Mutating an antibody Fv against a phage DUF3310 protein

The starting design is an antibody Fv modelled with both heavy chain (HC) and light chain (LC) against a largely helical surface. Its target is a DUF3310 domain-containing protein from Caudoviricetes, possibly just one domain of it. Structures and binding effects here are all model predictions, not experimental findings.

Target: MTHDPVNHPDHYTSHPSGVECIEITRWLSFDVGNAVKYVWRAGLKEATEPAEDLGKARFYLLDMLGKLPSRNISPPPREAKHLLVRVITAESEQYGEDHPRVWFYRFIRDGMYPQALKELDEMLEDLGIGLEL

Starting Fv: VH: QVQLVQSGAEVKKPGSSVKVSCKASGYLFKYYDIHWVRQAPGQGLEWIGYIEIYRGIIEYNQNFKDKATITADESTNTAYMELSSLRSEDTAFYFCARSYRALDYWGQGTTVTVSS VL: DIQLTQSPSSLSASVGDRVTMSCKSSQSLYNSIHGINLLAWYQQKPGKAPKLLIYWASILQSGVPSRFSGSGSGTDFTLTISSLQPEDIATYYCHQSYSGNTFGGGTKLEIK

Numbering runs sequentially along each chain, and residues without HC or LC belong to the target. In CDR-H1, HC L28 lies against R58, L62 and L133, HC Y31 against L62, L65 and L117, and HC Y32 against K118. HC Y54 in CDR-H2 covers L65, S70 and P114, while HC Y100 and HC R101 in CDR-H3 converge on E119. LC H34, LC I36 and LC W56 surround W103. Each candidate is built on the best design so far, the baseline.

Once HC S99->E and HC Y100->R are introduced in CDR-H3, the predicted interaction weakens. HC S99 only grazes K118, but HC Y100 lies along K118, E119 and E122 and hydrogen-bonds to E119. The candidate cannot be placed reliably, so there is no telling whether the new charges find partners, and it is dropped.

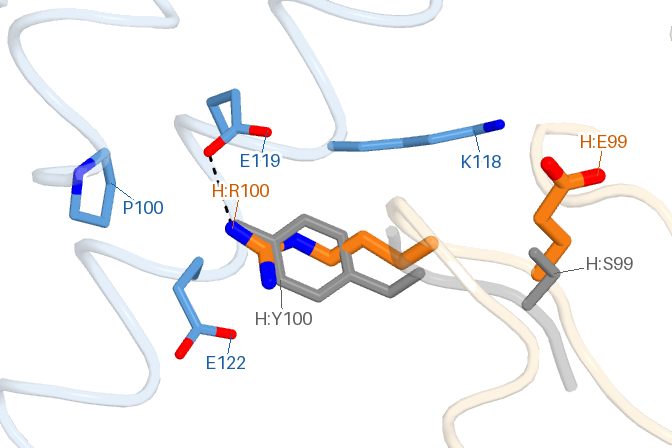
HC Y100->R and HC S99->E near P100, K118, E119 and E122, with old side chains gray, new ones orange and target residues blue. The close-ups each come from a single predicted structure, whose polar contacts are dashed; the text follows the consensus of the predictions, so the two can differ.

Judged against the baseline, the candidate with HC Y32->V and LC I36->T has a far looser predicted hold. Valine cannot reproduce the tyrosine's hydrogen bond to D121, and threonine offers W103 less hydrocarbon than isoleucine does in CDR-L1. Either could matter, but the pose is too uncertain to say. Neither is kept.

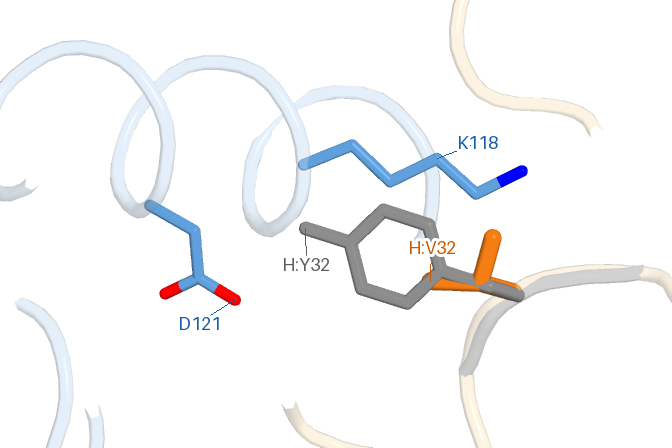
HC Y32->V, overlaid on the earlier pose, with K118 and D121.

For HC Y27->K, LC H34->Y and LC I59->V together, the prediction is a large setback. In the baseline, HC Y27 brushes L131, LC H34 touches W103 and hydrogen-bonds to D110, and LC I59 in CDR-L2 rests on D98. With no dependable pose for the candidate, the cause stays open and the baseline stands.

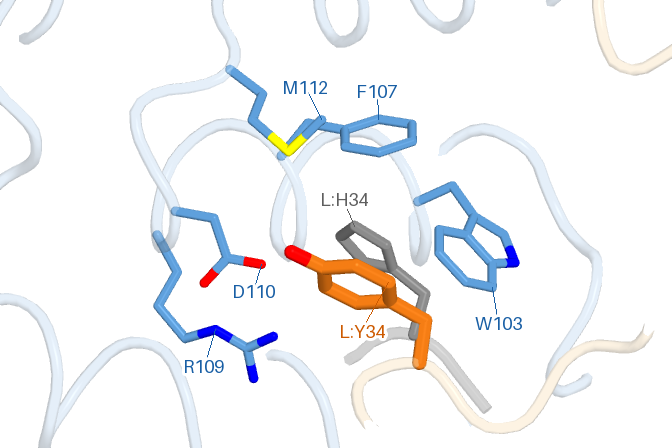
LC H34->Y, overlaid on the earlier pose, among W103, F107, D110 and M112.

The binder with HC G26->D, LC H34->I and LC Y55->H comes out as a much weaker predicted hit. HC G26 hardly reaches L131, and the framework residue LC Y55 has no consistent target contact. Isoleucine cannot make the histidine's bond to D110, but the model finds no trustworthy placement, and no single mutation can be blamed. All are discarded.

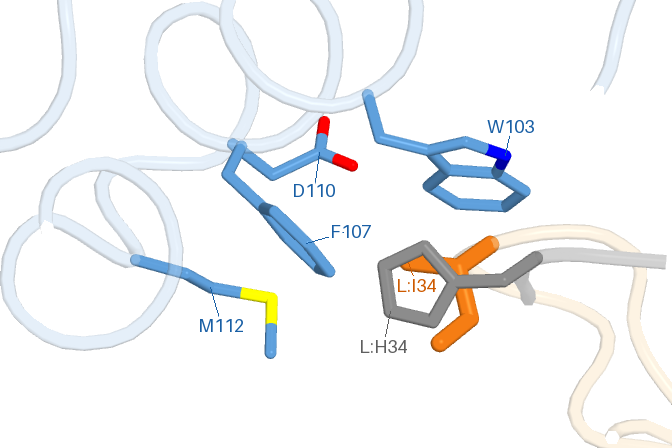
LC H34->I beside W103, F107, D110 and M112.

Relative to the baseline, HC L28->I with HC Y54->R sharply lowers predicted affinity. Both original residues cover hydrophobic surface, HC L28 at L62 and L133 and HC Y54 at L65 and P114. Moving the leucine's branch point or bringing a charge to that surface might spoil the fit, though the pose is unresolved. The baseline is unchanged.

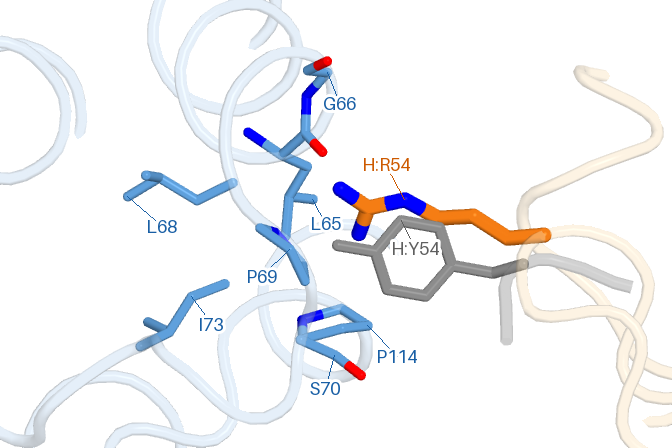
HC Y54->R, overlaid on the earlier pose, near L65, S70 and P114.

Once HC R55->N and LC Y98->L are introduced, the modelled interaction weakens greatly. HC R55 just skims S70, and LC Y98 in CDR-L3 has no lasting contact with the target. Those contacts do not explain the loss, and the candidate, which has no reliable pose, is set aside.

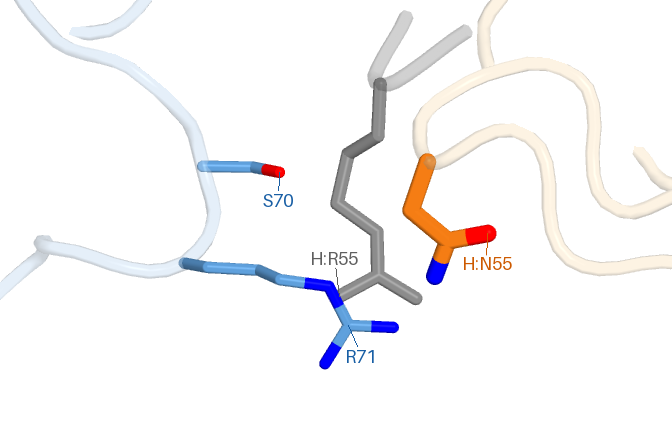
HC R55->N next to S70 and R71.

Judged against the baseline, HC Y31->G with LC I33->Q gives a far firmer predicted hold. Glycine gives up the ring's packing and only brushes R58, L117, K118 and D121, while LC Q33 reaches D110 from a position that had no steady contact.

The pose also shifts. HC L28 leaves L62 for D121 and L124, and HC Y27 forms a main-chain hydrogen bond with G130, although HC Y32 loses its bond to D121 and HC Y54 leaves S70. Removing the ring may let CDR-H1 settle closer, but the glutamine could contribute too. This becomes the baseline.

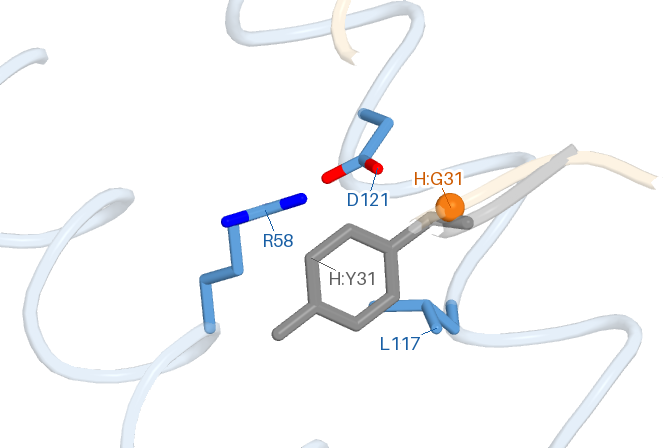
HC Y31->G near R58, L117 and D121, with the old binder overlaid on the new pose.

For HC G31->L with LC I36->L, the computed result is a large setback. HC L31 meets D121, a poor partner for a hydrocarbon, and LC L36 still touches W103. The HC Y27 bond to G130 disappears, as does HC L28's packing with D121 and L124. That is consistent with renewed bulk displacing CDR-H1, though the light-chain change is not excluded. The baseline stays.

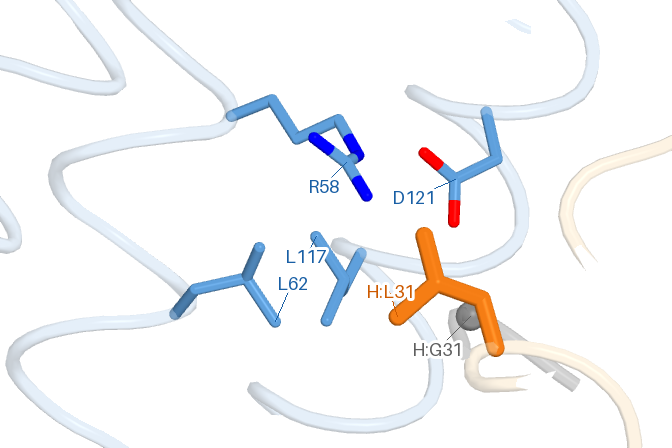
HC G31->L among R58, L62, L117 and D121.

The binder with HC D33->G and HC Y54->F is predicted to be a much weaker hit. Glycine removes a CDR-H1 salt bridge to K118, and the Fv adopts a different pose, with HC F54 against A51, E52, I129 and L131 instead of L65, P114 and L117. The salt bridge plausibly helps set the orientation, but the tyrosine hydroxyl is lost as well. Neither mutation goes forward.

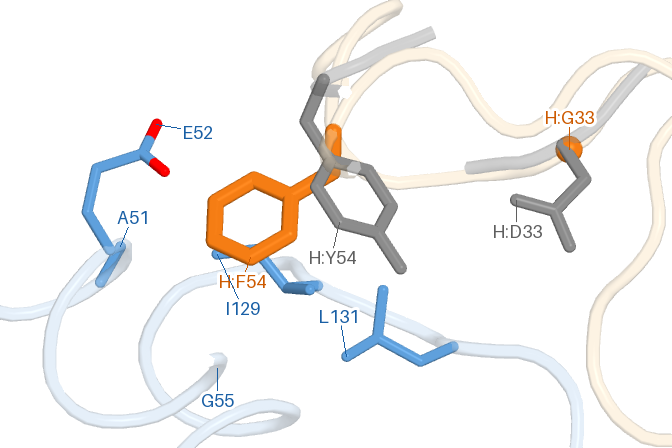
HC Y54->F and HC D33->G with A51, E52, I129 and L131, the old binder overlaid on the new pose.

Against the baseline, HC Y54->I with LC H34->I raises predicted affinity. HC I54 trades P114 and L117 for L62 while keeping L65, a natural aliphatic match. LC I34 retains F107 and M112 but gives up W103 and the histidine's bond to D110, and LC Q33 now hydrogen-bonds to the D110 backbone. The same light-chain mutation was part of an earlier losing candidate, so its background or companions evidently matter. Both isoleucines join the baseline.

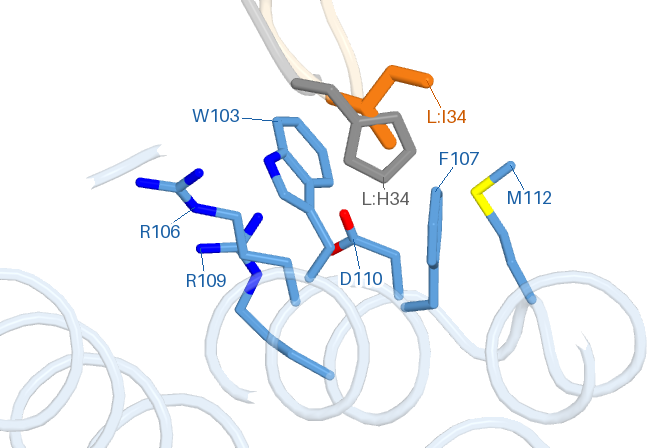
LC H34->I with W103, F107, D110 and M112.

Once HC G26->S, HC Y27->W and HC Y100->S are introduced, the predicted interaction strengthens. HC S26 hydrogen-bonds to the G130 backbone, and HC W27 keeps the main-chain bond there while laying its larger ring over I129 and G130. Backbone bonds also appear from HC S25 to E132, HC L28 to R58 and HC G31 to K118.

There are costs: HC S100 merely grazes K118, abandoning E119 and E122, HC Y32 leaves K118 and D121, and HC L28 loses a backbone bond to E125. I suspect closer pairing with the target's C-terminal loop outweighs them, though the mutations are not separated. All three are carried forward.

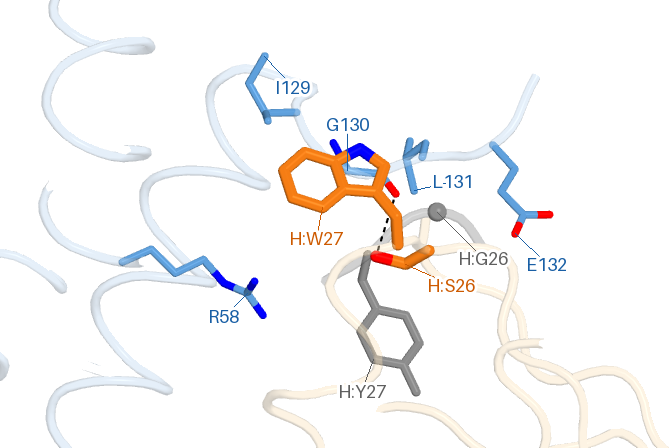
HC Y27->W and HC G26->S by I129, G130, L131 and E132, with the old binder overlaid on the new pose.

Judged against this baseline, HC G31->L with LC I36->F has a far looser predicted hold. Both add bulk, one where the glycine backbone bonds to K118 and the other against W103. Crowding is a reasonable guess, but no credible pose emerges to check it, and the candidate is dropped.

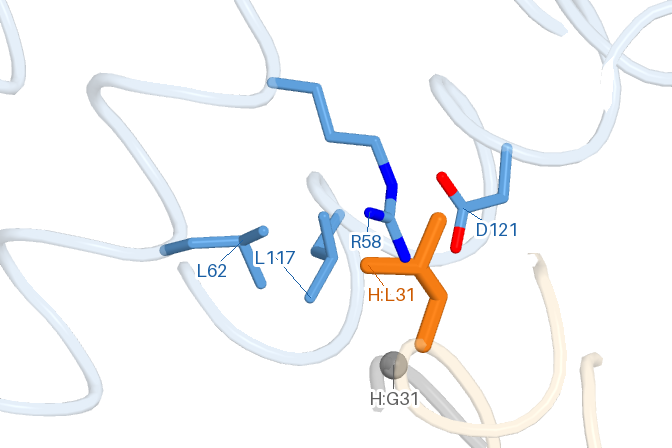
HC G31->L, overlaid on the earlier pose, near R58, L62, L117 and D121.

For HC W27->E, HC K30->Q and HC R101->K, the model predicts a large setback. Glutamate removes the ring covering I129, while HC K30 only brushes R58 and L62. Lysine keeps the charge of HC R101 but lacks the flat guanidinium, which may be what lets arginine engage E119, the D98 backbone and W103 together. The candidate's placement is uncertain, and the baseline holds.

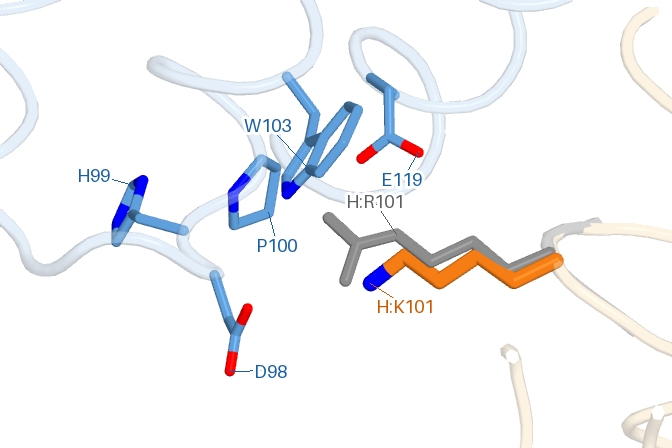
HC R101->K, overlaid on the earlier pose, with D98, W103 and E119.

The binder with HC G31->T and LC I36->L is a weaker predicted hit. HC T31 touches L62 and L117 and hydrogen-bonds to D121, replacing the glycine's backbone bond to K118. LC L36 stays on W103, but HC I54 loses G66. Even a small side chain with a polar partner may cost some close approach, although the leucine could equally be responsible. Neither is retained.

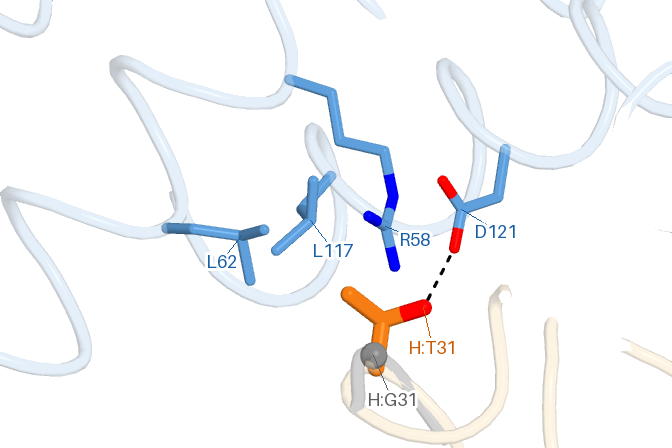
HC G31->T with R58, L62, L117 and D121.

Relative to the baseline, reverting both HC W27->Y and HC I54->Y lowers predicted affinity. HC Y27 keeps the backbone bond to G130 but loses the packing on I129 and G130, and HC Y54 retains L62 and L65 without G66. HC S26 moves from G130 to L131 and L133, and the backbone bonds from HC S25 to E132 and HC L28 to R58 break. This supports tryptophan and isoleucine as a pair, and both stay.

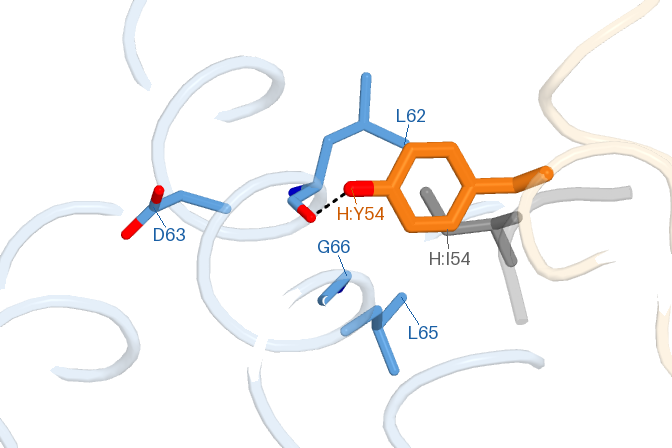
HC I54->Y near L62, D63, L65 and G66.

The best design overall therefore carries HC G26->S, Y27->W, Y31->G, Y54->I and Y100->S, with LC I33->Q and H34->I. Its modelled interface is confident, and it is predicted to bind far better than the start.

Final Fv: VH: QVQLVQSGAEVKKPGSSVKVSCKASSWLFKGYDIHWVRQAPGQGLEWIGYIEIIRGIIEYNQNFKDKATITADESTNTAYMELSSLRSEDTAFYFCARSSRALDYWGQGTTVTVSS VL: DIQLTQSPSSLSASVGDRVTMSCKSSQSLYNSQIGINLLAWYQQKPGKAPKLLIYWASILQSGVPSRFSGSGSGTDFTLTISSLQPEDIATYYCHQSYSGNTFGGGTKLEIK

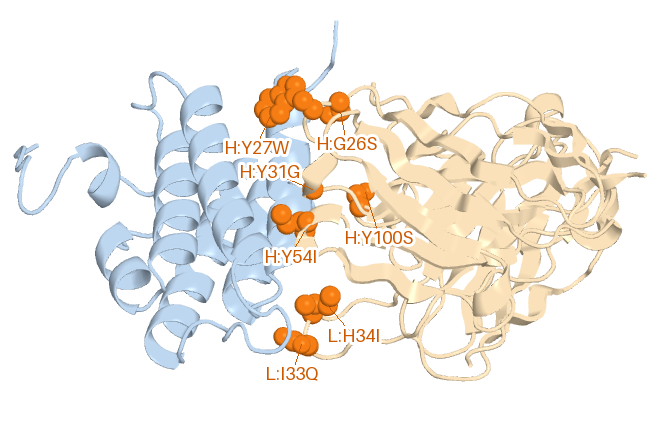
The final complex, with the target pale blue, the binder pale orange and side chains that differ from the start as orange spheres.

Although no mutation is tested alone, the predictions favor a CDR-H1 that pairs with the target's backbone at G130 and E132, with a small hydrogen-bonding residue at HC 26, a broad ring at HC 27, leucine at HC 28 and glycine at HC 31. They favor aliphatic side chains at HC 54, for L62, L65 and G66, and at LC 34, for F107 and M112. W103 is well served by LC I36 and LC W56, and D110 by polar LC Q33.

The favored design also answers the target's charges, with HC D33 on K118, HC R101 on E119 and HC R98 on E125, though HC D104 remains near the like-charged E122. The predictions argue against adding a side chain at HC 31, putting charge at HC 27 or HC 54, replacing LC I36, or disturbing the salt bridges to K118 and E119.